Q: The target is an SCP2 sterol-binding domain-containing protein from Bacillus, or possibly one domain of it: MKELLEQFASAVLREKHLRPILPSTPIYVCFQLDYELVFIKISTDGCEIFAKSQGRTDVWIKGDCETLQFIITGKERIRKLESENRIRLTGKLKDILLAEALFYLSEKRLSA

The starting design is a 90-residue helical minibinder: MSEEELEEEALRLLKQAKDAVDEVLDEVEEYDSSSADADEAAAMIEFVVELAIYIRQPHIPLSEKLKVFKRAIRSFGRYLRRFRRRLRRR

Backbone model:
């Protein structure tokens, strides 16, 4: 899970044209697999990955390993997986939708 | 315009589009993520991300990208205004 997030973070860093759409106030997305937590901070400075909470969590996603990997690699939309009861999802709509778009669309463009 | 000026203009327009979407989505924040309004909000954010990805295409001249960009943003602005009006009439 952490390695996949690091690959995503590297891809975002390479895309300088994403910087204007990244949030000025960072958002923190938590991926939870059982008792394991991994956090990704998304901001205009790019993405950073943490094993511990930084005091703020804007989007919380709990699911099994395969399902979280589908999200991170852009194979499935976050909201689709929630509607199928494959994940538990908490957060503001705006933050959820931005995370979904970044994960889902970044992978599809990178595979061209 | 120089390549630098064209790129700065494109990034400024992208930022403006993102800010406009954020302003509208602050009005939707209270809706269920499974609603039809959430689907439209997703499309708005995805449009902005796709514009950012489009700018980086290496085989299209930046001046041509900017023309497509400006036209796309104008159409999107009309869409945002219609969506916002609908939300406010509820």
């Amino acid at each position: 899970m952490k390695e996949l997030l690091e690959q995503f973070a590297s891809a975002v860093l390479r895309e300088k044209h994403l910087r204007p759409i990244l949030p000025s106030t960072p958002i923190y997305v938590c991926f939870q697999l059982d008792y394991e937590l991994v956090f990704i901070k998304i901001s205009t400075d790019g993405c950073e990955i943490f094993a511990k909470s930084q005091g703020r969590t804007d989007v919380w996603i709990k699911g099994d390993c395969e399902t979280l990997q589908f999200i991170i690699t852009g194979k499935e939309r976050i909201r689709k997986l929630e509607s199928e009861n494959r994940i538990r999802l908490t957060g503001k709509l705006k933050d959820i939708l931005l995370a979904e778009a970044l994960f889902y669309l970044s992978e599809k463009r990178l595979s061209a | 315009m120089s390549e630098e000026e064209l790129e700065e203009e494109a990034l400024r327009l992208l930022k403006q589009a993102k800010d406009a979407v954020d302003e509208v989505l602050d009005e939707v924040e209270e809706y269920d993520s499974s609603s039809a309004d959430a689907d439209e909000a997703a499309a708005m954010i995805e449009f902005v991300v796709e514009l950012a990805i489009y700018i980086r295409q290496p085989h299209i001249p930046l001046s041509e990208k900017l023309k497509v960009f400006k036209r796309a943003i104008r159409s999107f602005g009309r869409y945002l205004r219609r969506f916002r009006r609908r939300l406010r009439r509820r």

What is the site like?

A: On the target, hydrophobic P20, I21, L93, L97 and L105 lie among polar and charged residues such as K16, H17, R77, R79 and K94. The binder covers them with its first two helices. All structures and binding effects here are inferred by computation, not observed. Each mutant is compared with the template, meaning the best design so far.

Q: What does L11F+D22K+E29D do in the binder's first helix?

A: Predicted affinity is lower. F11 adds target K16 to its neighbours H17 and P20, and D29 only grazes the surface. K22 loses the aspartate's contact with target K94. Repulsion between the lysines is plausible, though that mutation is not isolated.

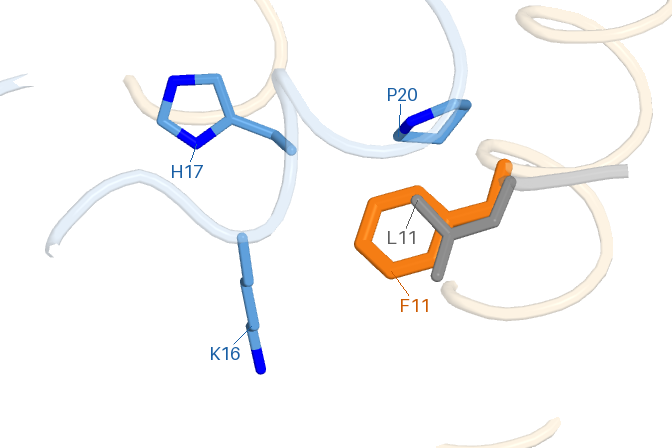
L11F beside target K16, H17 and P20, with the old side chain gray, the new one orange and target residues blue. In every panel, a dashed line is a polar contact in that particular model; the description keeps to bonds found in a majority of the models.

Q: And K15I+A38E+E46R?

A: The combination is predicted to be neutral. I15 and E38 still meet target P20 and L93, respectively. R46 replaces a salt bridge to target R77 with like-charge proximity. Gains elsewhere, including a hydrogen bond from binder E29 to the target's L93 backbone, may compensate.

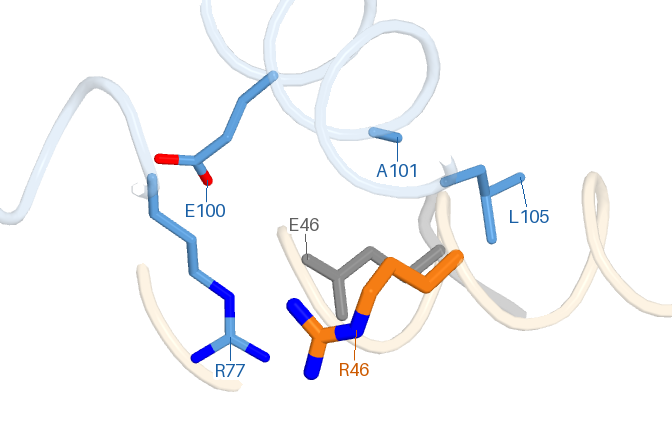
E46R with target R77, E100, A101 and L105.

Q: How about I53M+I55F in the second helix?

A: Computed binding is about the same. Position 53 exchanges target L105 and R109 for L18, while F55 rests against target H17 as isoleucine does.

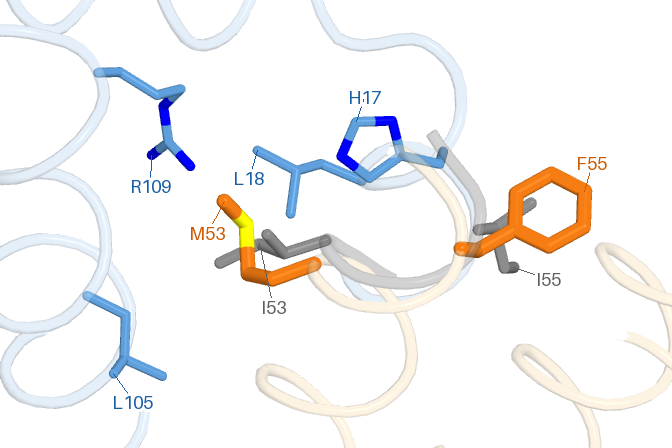
I53M+I55F with target H17, L18, L105 and R109.

Q: What happens with E8K+A38R?

A: Computed binding goes up, and this mutant becomes the template. In the second helix, R38 keeps target L93 and hydrogen-bonds through its own backbone to target R79. Binder E29 also engages L93. Position 8 has no stable target contact before or after, so A38R seems the likelier contributor, but the two are not separated.

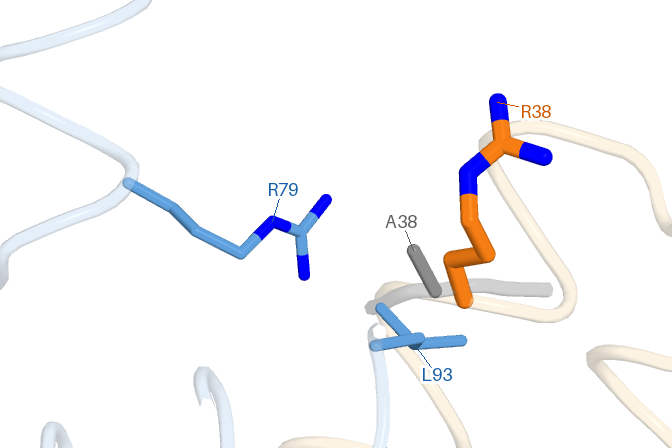
A38R with target R79 and L93.

Q: What about E7K+E50K+I53M?

A: Predicted affinity hardly moves. K7 gives up a salt bridge to target K16 and a hydrogen bond to H17. K50 stays against target L105, and M53 moves from target R109 to L105 and S106. Either the losses matter little or the other changes offset them.

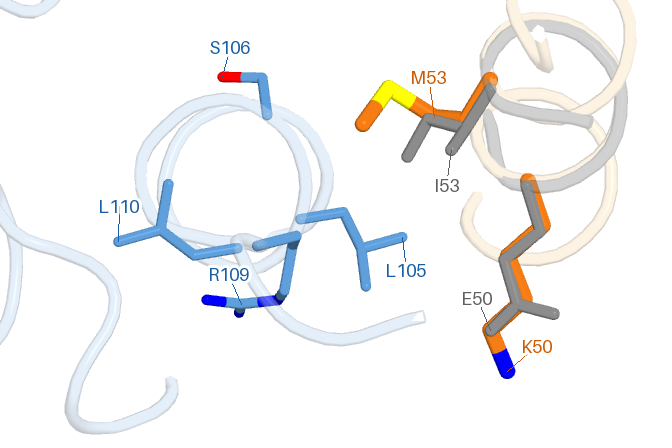
E50K+I53M with target L105, S106, R109 and L110.

Q: And D26I alone?

A: It is predicted to be neutral. This first-helix position loses its salt bridge to target K94 and now only brushes it, suggesting that the bridge is dispensable here.

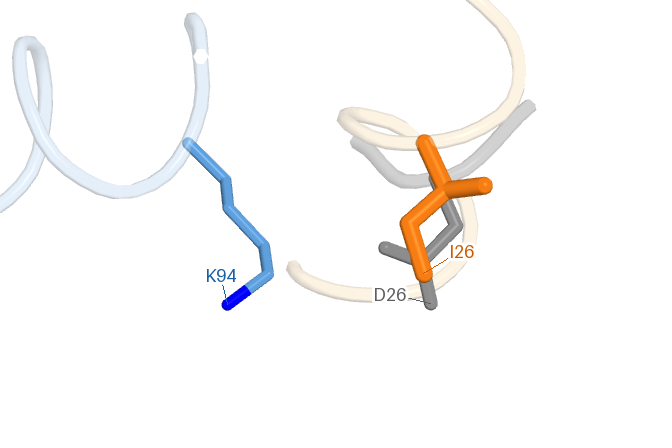
D26I with target K94.

Q: How does I45M fare?

A: Predicted affinity is much higher, making this the new template. In the second helix, M45 keeps target L97 and L98 but loses A101. Binder L25 gains target L93 and L97, and binder L11 gains K16. Flexible, unbranched methionine may let the helices settle better onto the leucine patch than rigid, branched isoleucine does.

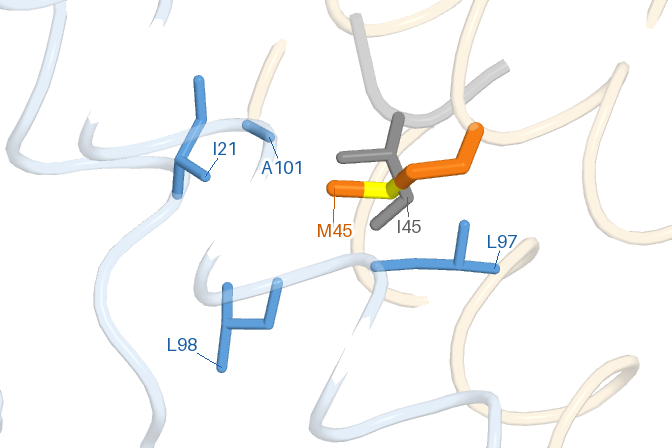
I45M with target I21, L97, L98 and A101.

Q: What does D26I+V49W+R56Y do?

A: Computed binding goes down sharply, and the binder shifts. I26 loses the salt bridge to target K94. W49 keeps target A101 and L105 but trades Y104 for I21 and L97. Y56 loses arginine's hydrogen bond to the target's L105 backbone and lies against K16, H17 and P20. Since D26I alone is neutral in the previous template, one or both bulky aromatics probably disturb the fit.

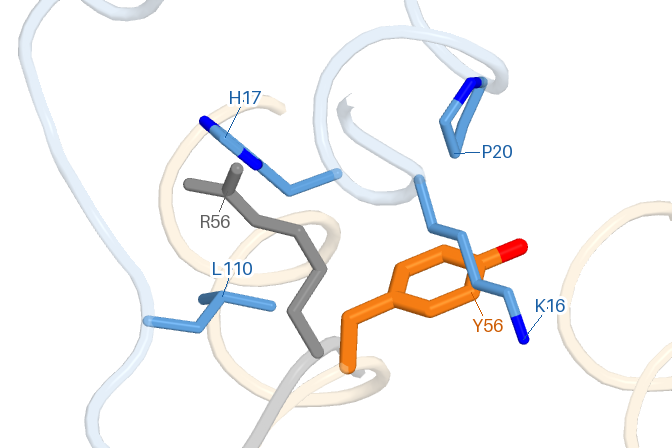
R56Y with target K16, H17, P20 and L110, the old binder overlaid on the new pose.

Q: And I53E?

A: Predicted affinity is essentially unchanged. E53 keeps target L105, adding a hydrogen bond to Y104 and a salt bridge to R109. The cost of stripping water from a carboxylate may cancel those gains.

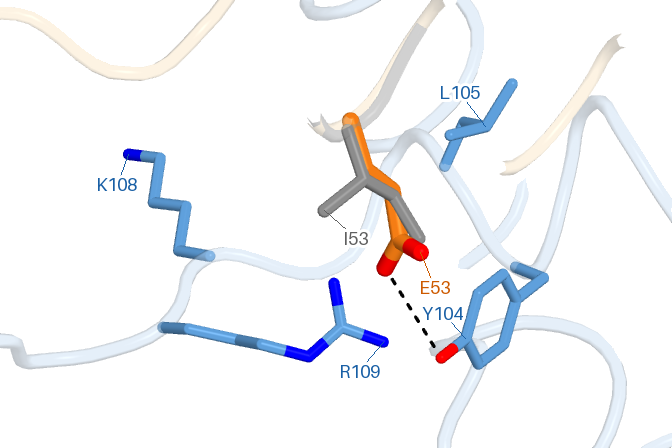
I53E with target Y104, L105, K108 and R109.

Q: What about R38K+E46Q?

A: This pair is predicted to be neutral. K38 lies against target L93 like arginine. Q46 turns the salt bridge with target R77 into a hydrogen bond and removes a negative charge near target E100, perhaps an even trade. Binder D39 also gains a salt bridge to target R79.

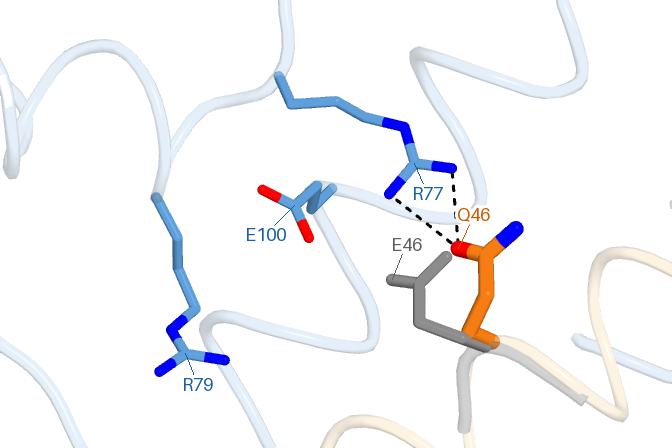
E46Q with target R77, R79 and E100.

Q: How does K15R compare?

A: Computed binding stays level. R15 retains contact with target P20 and adds hydrogen bonds to the backbones of P20 and L22. These may simply replace bonds to water.

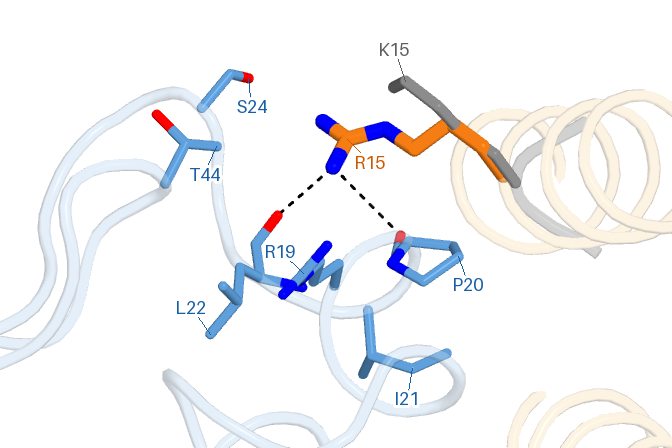
K15R with target R19, P20, I21 and L22.

Q: And E27I+R38V+A42S?

A: The mutant is predicted to be deleterious. Position 27 stays off the interface, and V38 scarcely reaches target L93. S42 keeps target L97 and adds a hydrogen bond to R79. Lost reach at 38 or a hydroxyl beside the leucine patch could be responsible, although even the starting alanine at 38 touches L93, so length alone is no explanation.

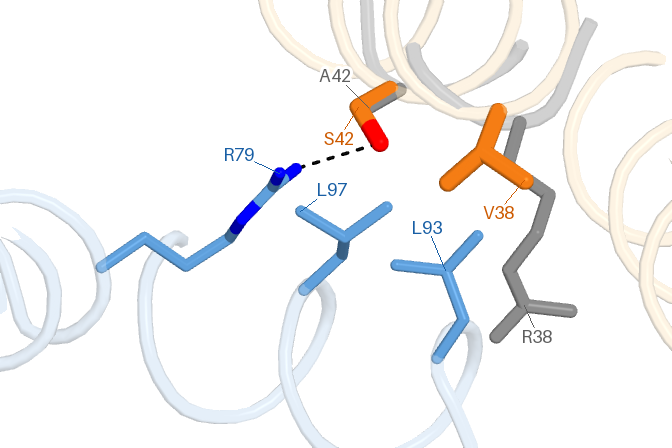
R38V+A42S with target R79, L93 and L97.

Q: What happens with K18I+R56W?

A: Predicted affinity is much lower. I18 still touches target I21. W56 keeps target H17 and adds L110, but loses the hydrogen bond to the L105 backbone. Both mutants with an aromatic at 56 fare badly, which suggests that arginine suits this spot, though neither isolates the change.

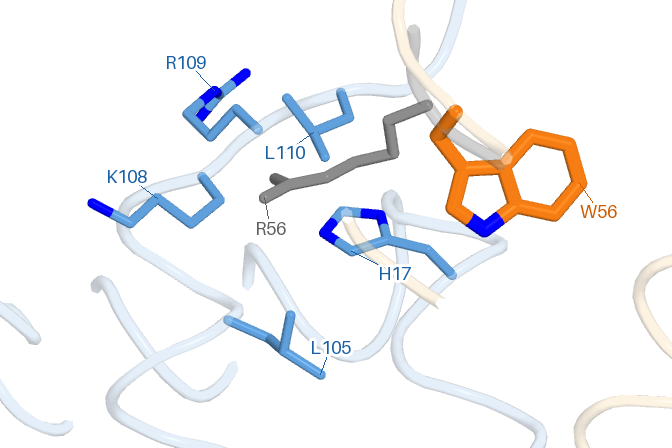
R56W with target H17, L105, K108, R109 and L110.

Q: What about L25F?

A: Computed binding goes down. F25 meets the same target residues as leucine, L93, K94 and L97, while neighbouring binder D26 loses its packing against K94. The contacts explain little, but the ring may fit this space less well.

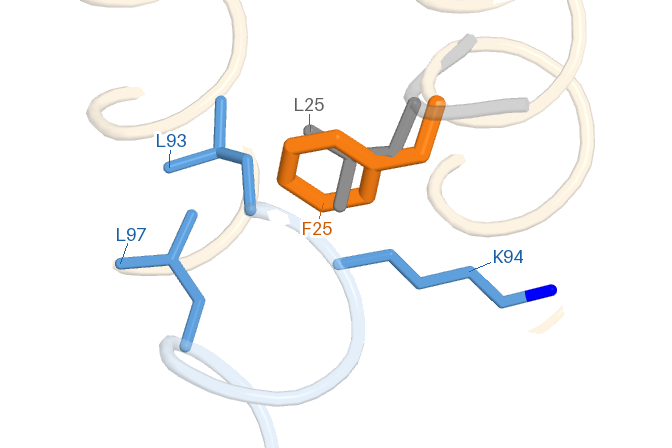
L25F with target L93, K94 and L97.

Q: And L11Y+E46D+L62P?

A: This set is predicted to be beneficial and is carried forward as the template. Y11 adds target H17 to K16 and P20. D46 forms salt bridges to target R79 as well as R77, while remaining near E100. Binder K18 gains a hydrogen bond to the target's I21 backbone. Position 62, in the third helix, stays off the interface, and proline can disrupt helices. The gain plausibly comes from Y11 or D46, but cannot be assigned.

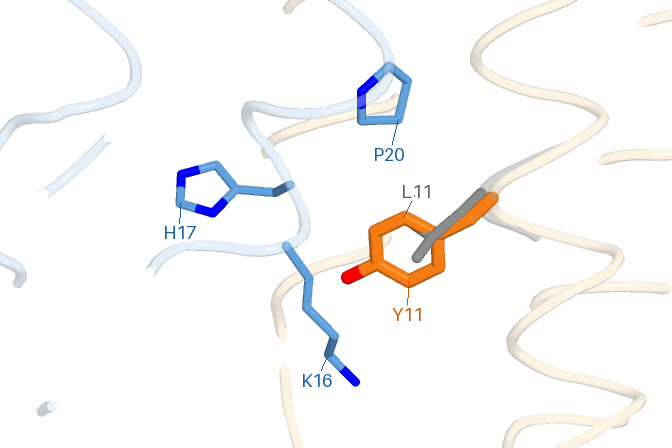
L11Y with target K16, H17 and P20.

Q: How does L14Y+K15W fare?

A: It is predicted to be strongly deleterious. Both positions still touch target P20, and Y14 adds a hydrogen bond to its backbone. However, the binder shifts and its Y11 loses target K16, H17 and P20. The added rings may crowd this stretch of the first helix.

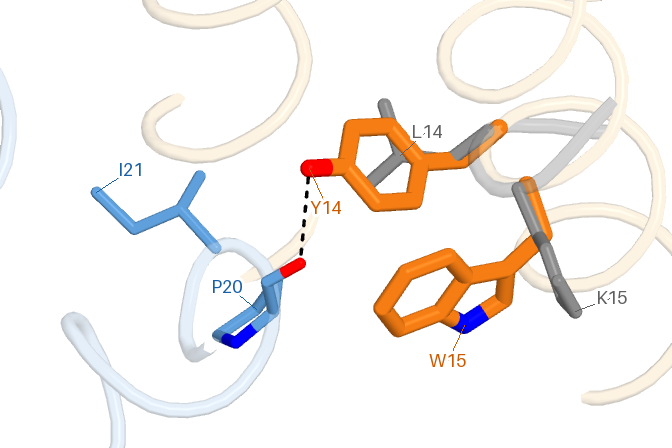
L14Y+K15W with target P20 and I21, the old binder overlaid on the new pose.

Q: Which design is best overall?

A: The one carrying E8K+L11Y+A38R+I45M+E46D+L62P, with a confidently modelled interface and much higher predicted affinity than the start: MSEEELEKEAYRLLKQAKDAVDEVLDEVEEYDSSSADRDEAAAMMDFVVELAIYIRQPHIPPSEKLKVFKRAIRSFGRYLRRFRRRLRRR

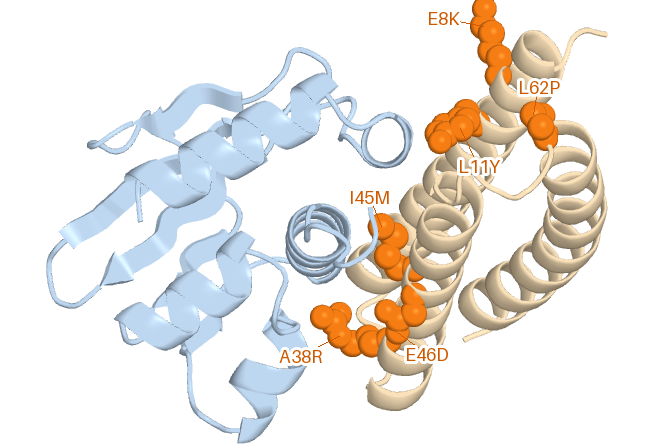
The whole final complex, with the target pale blue, the binder pale orange and side chains that differ from the start as orange spheres.

Q: What does this target want from a binder?

A: The predictions favor well-fitted aliphatic side chains over target L93 and L97. Single mutations support methionine over isoleucine at binder position 45, and leucine over phenylalanine at 25. Binder V49 extends that hydrophobic surface to target A101, Y104 and L105.

With less certainty, because the mutations come in groups, they favor binder Y11 against target K16, H17 and P20, arginine or lysine at 38 against L93, aspartate at 46 by R77 and R79, and arginine at 56 beside H17.

Extra polar bonds at binder positions 15 and 53 bring no predicted gain. Combinations containing D22K or R38V+A42S are disfavored, and the largest predicted losses accompany bulky aromatics at 14, 15, 49 or 56, so those are the first changes to avoid.